# Design review: a nanobody against NuoE

The target is bacterial NADH-quinone oxidoreductase subunit NuoE.

Target sequence: MTIRDEVNNGYEDQISHGDLIPMLQQIQDRVGYLSPESIAEVAKNLKISENEVYGVATFYTQFRFNAPGRHTIKICLGTACHVKSGQKLLEALERELKIKTGETTSDGLFDLQRVACLGCCALAPVMQIDDQIYGRVTTARLKKILESYA

Starting nanobody, numbered sequentially along the chain: DVQLVESGGGLVQPGGSLRLSCAASGFTFSDYIMGWFRQAPGKEREFIGGINSIRDITYYAVSVKGRFTISRDNSKNTLYLQMNSLRPEDTAVYYCAAVDPYSVSGLFDFDYWGQGTLVTVSS

In silico complex, binder last:
Amino acid sequence: MTIRDEVNNGYEDQISHGDLIPMLQQIQDRVGYLSPESIAEVAKNLKISENEVYGVATFYTQFRFNAPGRHTIKICLGTACHVKSGQKLLEALERELKIKTGETTSDGLFDLQRVACLGCCALAPVMQIDDQIYGRVTTARLKKILESYA
Amino acid sequence: DVQLVESGGGLVQPGGSLRLSCAASGFTFSDYIMGWFRQAPGKEREFIGGINSIRDITYYAVSVKGRFTISRDNSKNTLYLQMNSLRPEDTAVYYCAAVDPYSVSGLFDFDYWGQGTLVTVSS
Repeated sequence: MTIRDEVNNGYEDQISHGDLIPMLQQIQDRVGYLSPESIAEVAKNLKISENEVYGVATFYTQFRFNAPGRHTIKICLGTACHVKSGQKLLEALERELKIKTGETTSDGLFDLQRVACLGCCALAPVMQIDDQIYGRVTTARLKKILESYA
Repeated sequence: DVQLVESGGGLVQPGGSLRLSCAASGFTFSDYIMGWFRQAPGKEREFIGGINSIRDITYYAVSVKGRFTISRDNSKNTLYLQMNSLRPEDTAVYYCAAVDPYSVSGLFDFDYWGQGTLVTVSS
């Protein structure tokens, strides 16, 4: 009877790793983040604890647990977008906004996301706020750009 | 070229301890989720635990939780697995793996793999 945990990964009434990530991704696409209510629903549907859902979800950095800000800042750190210049911009953003990737500012104005690629590597360091691309962003320009949003 | 090289495997008695290392090169180590997998003879490869790239949050399979500890040293580009209270069922080839967290398409679907190091737990 101890074999069940090693053998039962594919059974419908057991935990399936294949279902968990797609469910979380679908919720985040639809809702914008993994709300406590959404986490509870996933846990109930998969018949696993909320702690287990949170354990998986926090392990992957793509998932957000805070409601989206009024404006979304996207920054690329992938190899296609010159990782070093993107990293410096990310650090400046974190200092200015006092949040980490995946978080929302306390006033709800901005949230910060890392994305795989913005398609604008020639403009690095680059970020996108909502639909607007900002290229070659210096520290001084960063503060001015952020102040222009309400 | 991405390279992951495990070391520290060997023969150990039940109840013993062993520490594995994984030296990484060819990518920005601090940006990647790192994980340990194992494959026992005749069994499928099993995810046993990992450590993420932000805040070093760890995740462990139930079979090893409380006995194994994963850590990383970003200054040395090295992932570690401390294995305590080893049991004969821990006998396997242990693999280091890496994935960019923003390119993940499936649970524990890692892009880069080491060649593995053999751990044998036997009296």

All structures here are computed, so every effect on binding is a prediction rather than a measurement.

## 1. Isoleucine 51 to tyrosine

Binder Ile51 sits in CDR2, with no assignable contacts because the starting design has no reliable placement on NuoE. Tyrosine is likely a setback. The candidate cannot be placed reliably either, so contacts offer no explanation. The starting design remains the template.

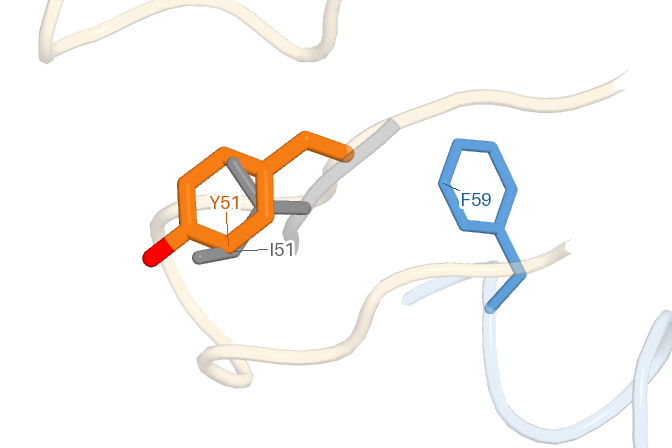
Isoleucine 51 (gray) to tyrosine (orange), with target Phe59 (blue). Each close-up shows one of several predicted models, with close polar atoms joined by dashes; only those that persist from model to model count as bonds in the text.

## 2. Proline 101 to aspartate

Binder Pro101, in CDR3, likewise has no assignable partners. The predicted verdict on aspartate is a gain. Asp101 packs against target Thr61 and hydrogen-bonds to its side chain and backbone, while its own backbone bonds to target Gln62. The carboxylate probably gives the loop a polar anchor. Asp101 joins the template.

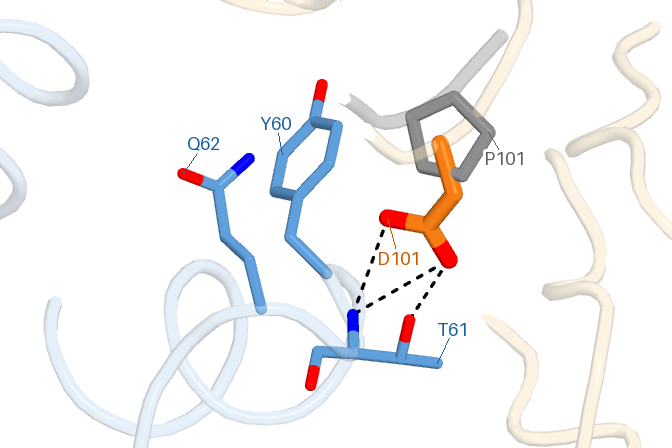
Proline 101 to aspartate, with target Tyr60, Thr61 and Gln62 and the old binder overlaid on the new pose.

## 3. Aspartate 31 to isoleucine

Binder Asp31, in CDR1, makes no consistent target contact. With isoleucine, the candidate is predicted to outperform the template. Ile31 rests against target Leu77, a nonpolar partner that plausibly suits a hydrocarbon better than a charge. The change is carried forward.

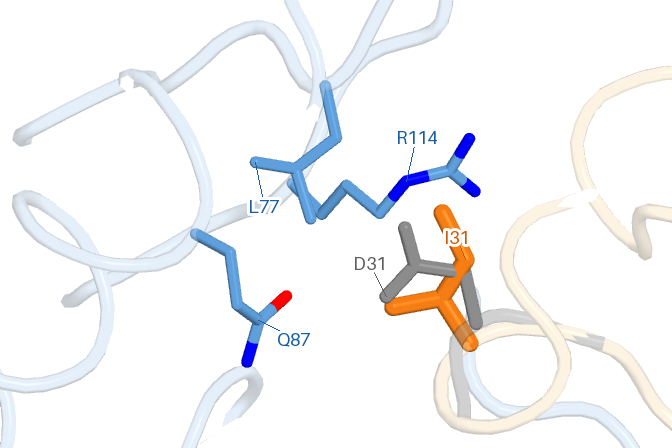
Aspartate 31 to isoleucine, with target Leu77, Gln87 and Arg114 and the old binder overlaid on the new pose.

## 4. Tyrosine 59 to histidine

In CDR2, binder Tyr59 hydrogen-bonds to target Glu52 and lies against Gly55, Val56 and Phe59 of a target helix. Histidine is likely a step back. Only the contact with target Phe59 survives, suggesting that the smaller ring cannot span this surface. Tyrosine stays.

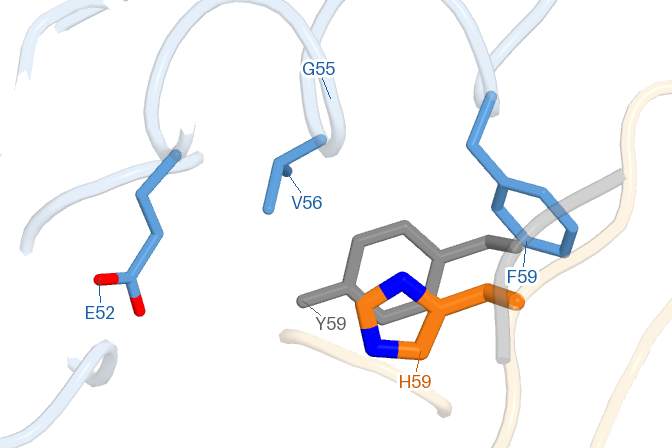
Tyrosine 59 to histidine, with target Glu52, Gly55, Val56 and Phe59.

## 5. Arginine 55 to alanine

Binder Arg55, in CDR2, forms a salt bridge with target Glu103. Alanine comes out as a computed loss. It has no lasting partner, and the nanobody shifts. Binder Ile57 gains target Phe59, but binder Tyr59 leaves target Gly55 and Val56, and binder Leu107 leaves target Ile21. The charge pair may help hold the orientation, and arginine stays.

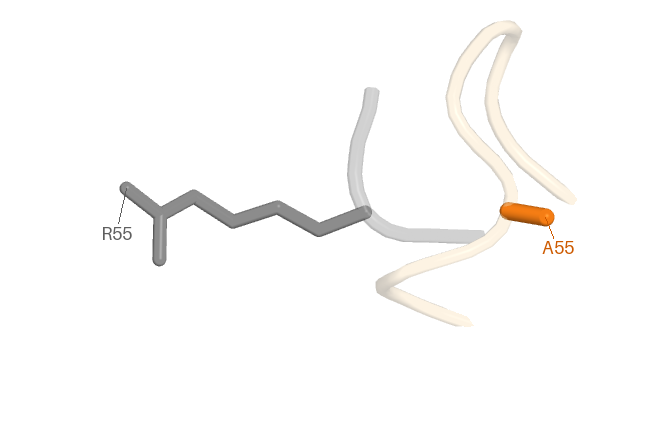
Arginine 55 to alanine, with the old binder overlaid on the new pose.

## 6. Serine 105 to leucine

Binder Ser105, in CDR3, only grazes target Ile21 and Pro22. The leucine candidate is expected to roughly match the template. Leu105 merely brushes target Pro22, so its extra nonpolar surface apparently finds little to bury against. The template keeps serine.

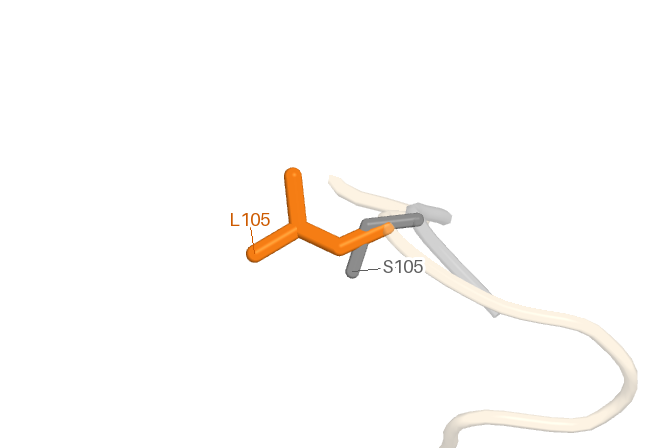
Serine 105 to leucine in close-up.

## 7. Phenylalanine 108 to methionine

In CDR3, binder Phe108 packs against target Phe59, and its backbone hydrogen-bonds to target Tyr60. Methionine is likely a setback. It loses both interactions and just skims target Gln14 as the pose moves.

Binder Ile31, Tyr102 and Leu107 pick up target Gly78, Val115 and Tyr60 respectively, while Leu107 loses target Val56. The flexible chain may fail to keep position 108 seated. Phenylalanine stays.

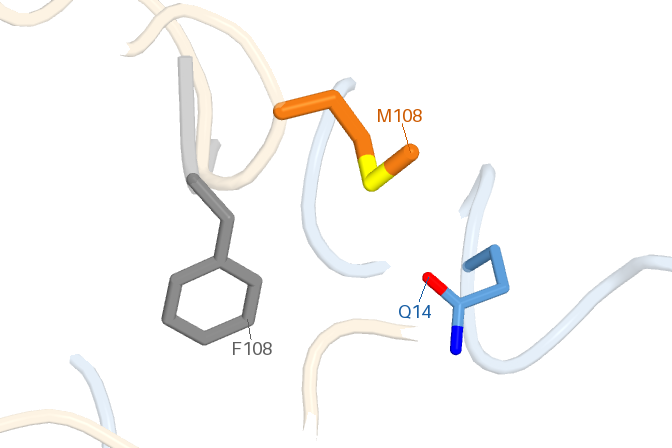
Phenylalanine 108 to methionine, with target Gln14 and the old binder overlaid on the new pose.

## 8. Aspartate 101 to arginine

In the current template, binder Asp101 nestles against target Tyr60, Thr61 and Gln62, hydrogen-bonding with the latter two. The predicted verdict on arginine is a large loss. The candidate has no dependable pose, plausibly because a long, positive donor cannot replace a short hydrogen-bond acceptor, especially near target Arg114. The change is dropped.

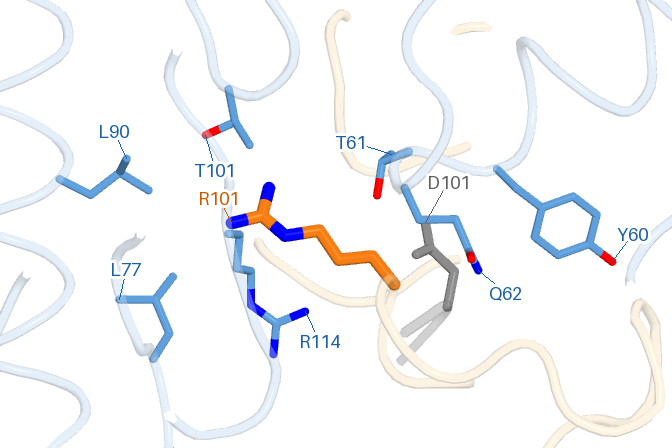
Aspartate 101 to arginine, overlaid on the earlier pose, with target residues including Tyr60, Thr61, Gln62 and Arg114.

## 9. Aspartate 101 to isoleucine

This change again replaces binder Asp101, where it meets target Tyr60 through Gln62. The isoleucine candidate is predicted to fall far below the template. No reliable placement emerges, probably because a branched hydrocarbon adds bulk while leaving the target's polar groups unsatisfied. Aspartate stays.

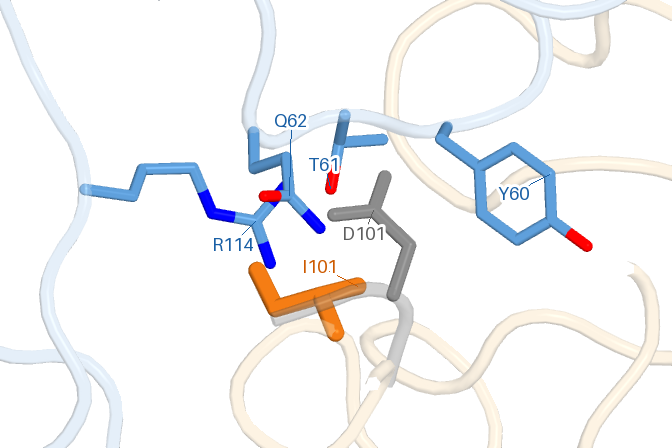
Aspartate 101 to isoleucine, with target Tyr60, Thr61, Gln62 and Arg114.

## 10. Aspartate 101 to proline

Binder Asp101, bonded to target Thr61 and Gln62, reverts to the starting residue. Proline is likely a step back. It only brushes target Thr61, Gln62 and Arg114, while binder Leu107 and Phe108 lose target Ile21 and Phe59 respectively. Its compact ring may be easier to accommodate than arginine or isoleucine, but the hydrogen bonds are gone. The template is unchanged.

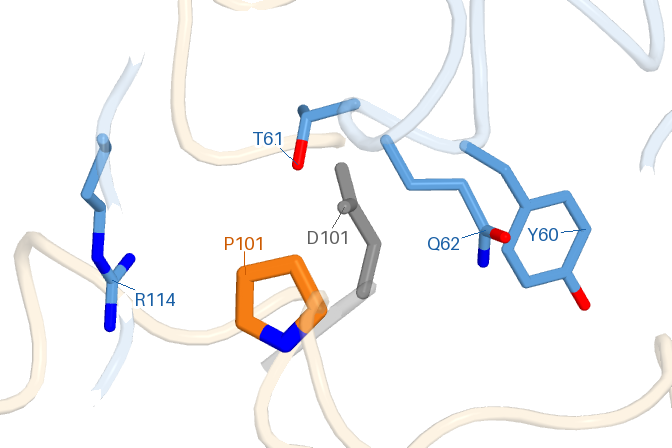
Aspartate 101 to proline, with target Tyr60, Thr61, Gln62 and Arg114.

## 11. Phenylalanine 108 to tyrosine

This change adds a hydroxyl to binder Phe108, which contacts target Phe59 and Tyr60. The computed verdict is neutral. Tyr108 keeps the backbone bond to target Tyr60 but gives up the packing against Phe59. A new contact between binder Tyr102 and target Val115 may compensate. Phenylalanine stays.

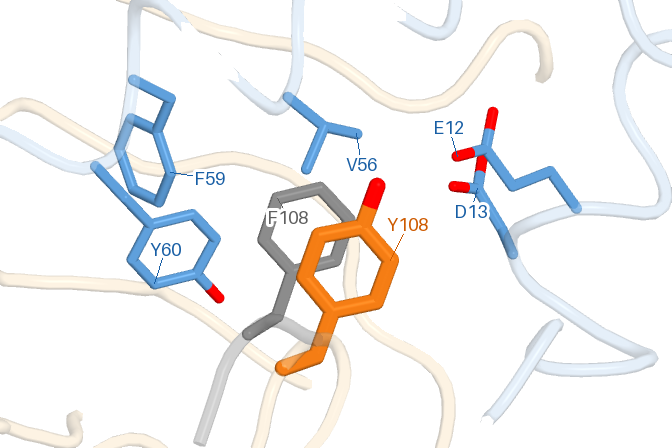
Phenylalanine 108 to tyrosine, with target Glu12, Asp13, Val56, Phe59 and Tyr60.

## 12. Valine 104 to lysine

Binder Val104, in CDR3, leans on target Tyr60 and hydrogen-bonds through its backbone to target Gln25. With lysine, the candidate is predicted to far outperform the template. Lys104 loses that packing, but its backbone now bonds to both Gln25 and Gln62 of the target.

Binder Ser30 gains a hydrogen bond to target Gln87, and binder Ile33 and framework Phe47 meet target Thr61 and Phe59 respectively. Binder Leu107 releases target Val56. With no salt bridge from the lysine, the benefit may come from better seating across the interface. Lys104 joins the template.

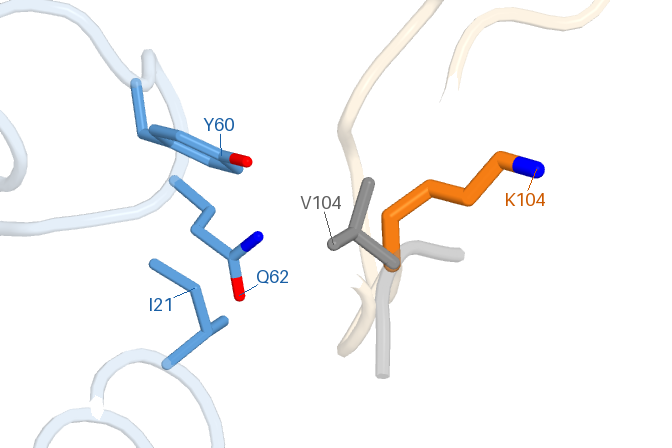
Valine 104 to lysine, with target Ile21, Tyr60 and Gln62.

## 13. Serine 53 to threonine

Binder Ser53, in CDR2, makes glancing contact with target Thr61. Threonine is likely a major setback. Its own contact is just as light, but binder Ser30 loses its bond to target Gln87. The added methyl might disturb neighboring loops, though the contacts do not explain so large an effect. Serine stays.

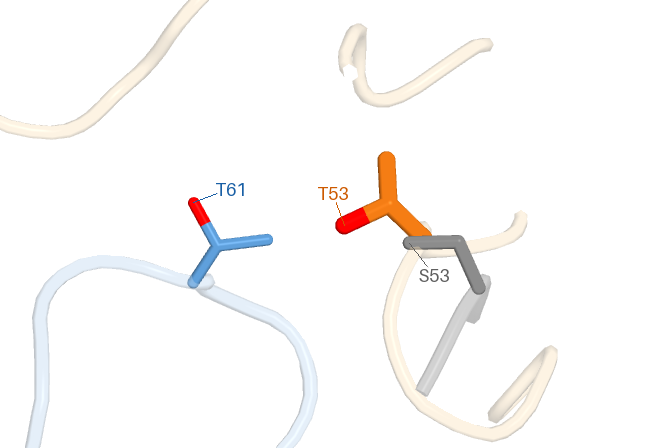
Serine 53 to threonine, with target Thr61.

## 14. Phenylalanine 108 to leucine

Binder Phe108 still lies against target Phe59 and bonds through its backbone to target Tyr60. Leucine comes out about neutral in the prediction. In a shifted pose, it packs against target Ile15, Phe59 and Tyr60, without the backbone bond.

Binder Phe47 gains target Ile15, and binder Tyr102 bonds to the backbone of target Thr61. However, binder Tyr59 leaves target Gly55, and binder Lys104 loses its backbone bonds. These trades appear to cancel, and phenylalanine stays.

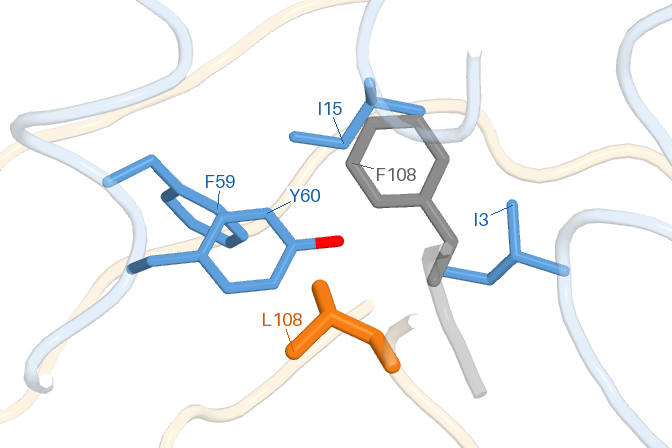
Phenylalanine 108 to leucine, with target Ile3, Ile15, Phe59 and Tyr60 and the old binder overlaid on the new pose.

## 15. Isoleucine 31 to phenylalanine

Binder Ile31 supplies CDR1's contact with target Leu77. The phenylalanine candidate is predicted to underperform the template by a wide margin. The ring still reaches Leu77, but binder Ser30 loses target Gln87, binder Ile54 loses target Lys100, and binder Asp101 loses its bond to the backbone of target Gln62. The extra bulk probably unsettles the surrounding interface. Isoleucine stays.

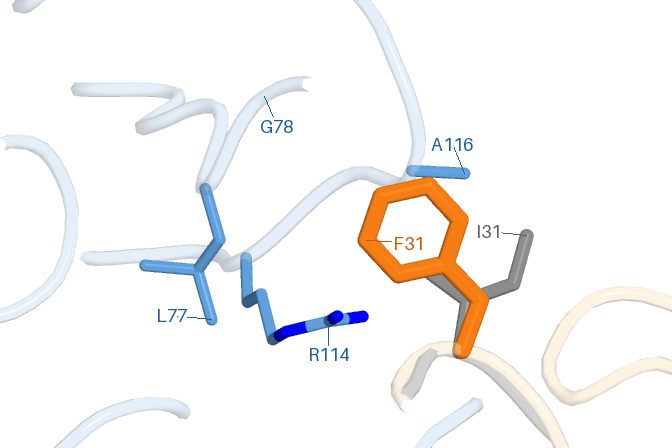
Isoleucine 31 to phenylalanine, with target Leu77, Gly78, Arg114 and Ala116 and the old binder overlaid on the new pose.

## The resulting design

Candidate 12 is the best overall, combining proline 101 to aspartate, aspartate 31 to isoleucine and valine 104 to lysine. It is predicted to be far better than the start, with a confidently modeled interface.

Final sequence: DVQLVESGGGLVQPGGSLRLSCAASGFTFSIYIMGWFRQAPGKEREFIGGINSIRDITYYAVSVKGRFTISRDNSKNTLYLQMNSLRPEDTAVYYCAAVDDYSKSGLFDFDYWGQGTLVTVSS

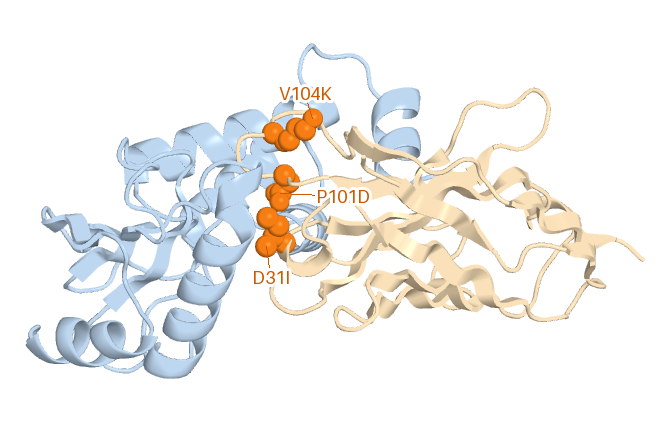
The final complex, with the target pale blue, the binder pale orange and side chains that differ from the start as orange spheres.

## What NuoE wants from a binder

The predictions favor an interface centered on target Phe59 through Gln62, anchored by a short hydrogen-bond acceptor, aspartate, at binder position 101. Beside it, binder Asp100 pairs with target Arg114, and binder Tyr102 lies along target Arg114 through Ala116.

They also favor a moderately sized aliphatic residue at binder position 31 for target Leu77, arginine at 55 for target Glu103, and tyrosine at 59 along the target helix. Lysine is preferred to valine at binder position 104, perhaps indirectly. Position 108 accepts phenylalanine, tyrosine or leucine, each of which stays in touch with target Tyr60, while leucine at 105 adds nothing evident.

In the binder, the predictions argue against replacing Asp101, shortening Arg55 or Tyr59, and placing methionine at 108. Added bulk at 31 or 53 also calls for caution, since phenylalanine and threonine respectively keep the local contact yet bring large predicted losses.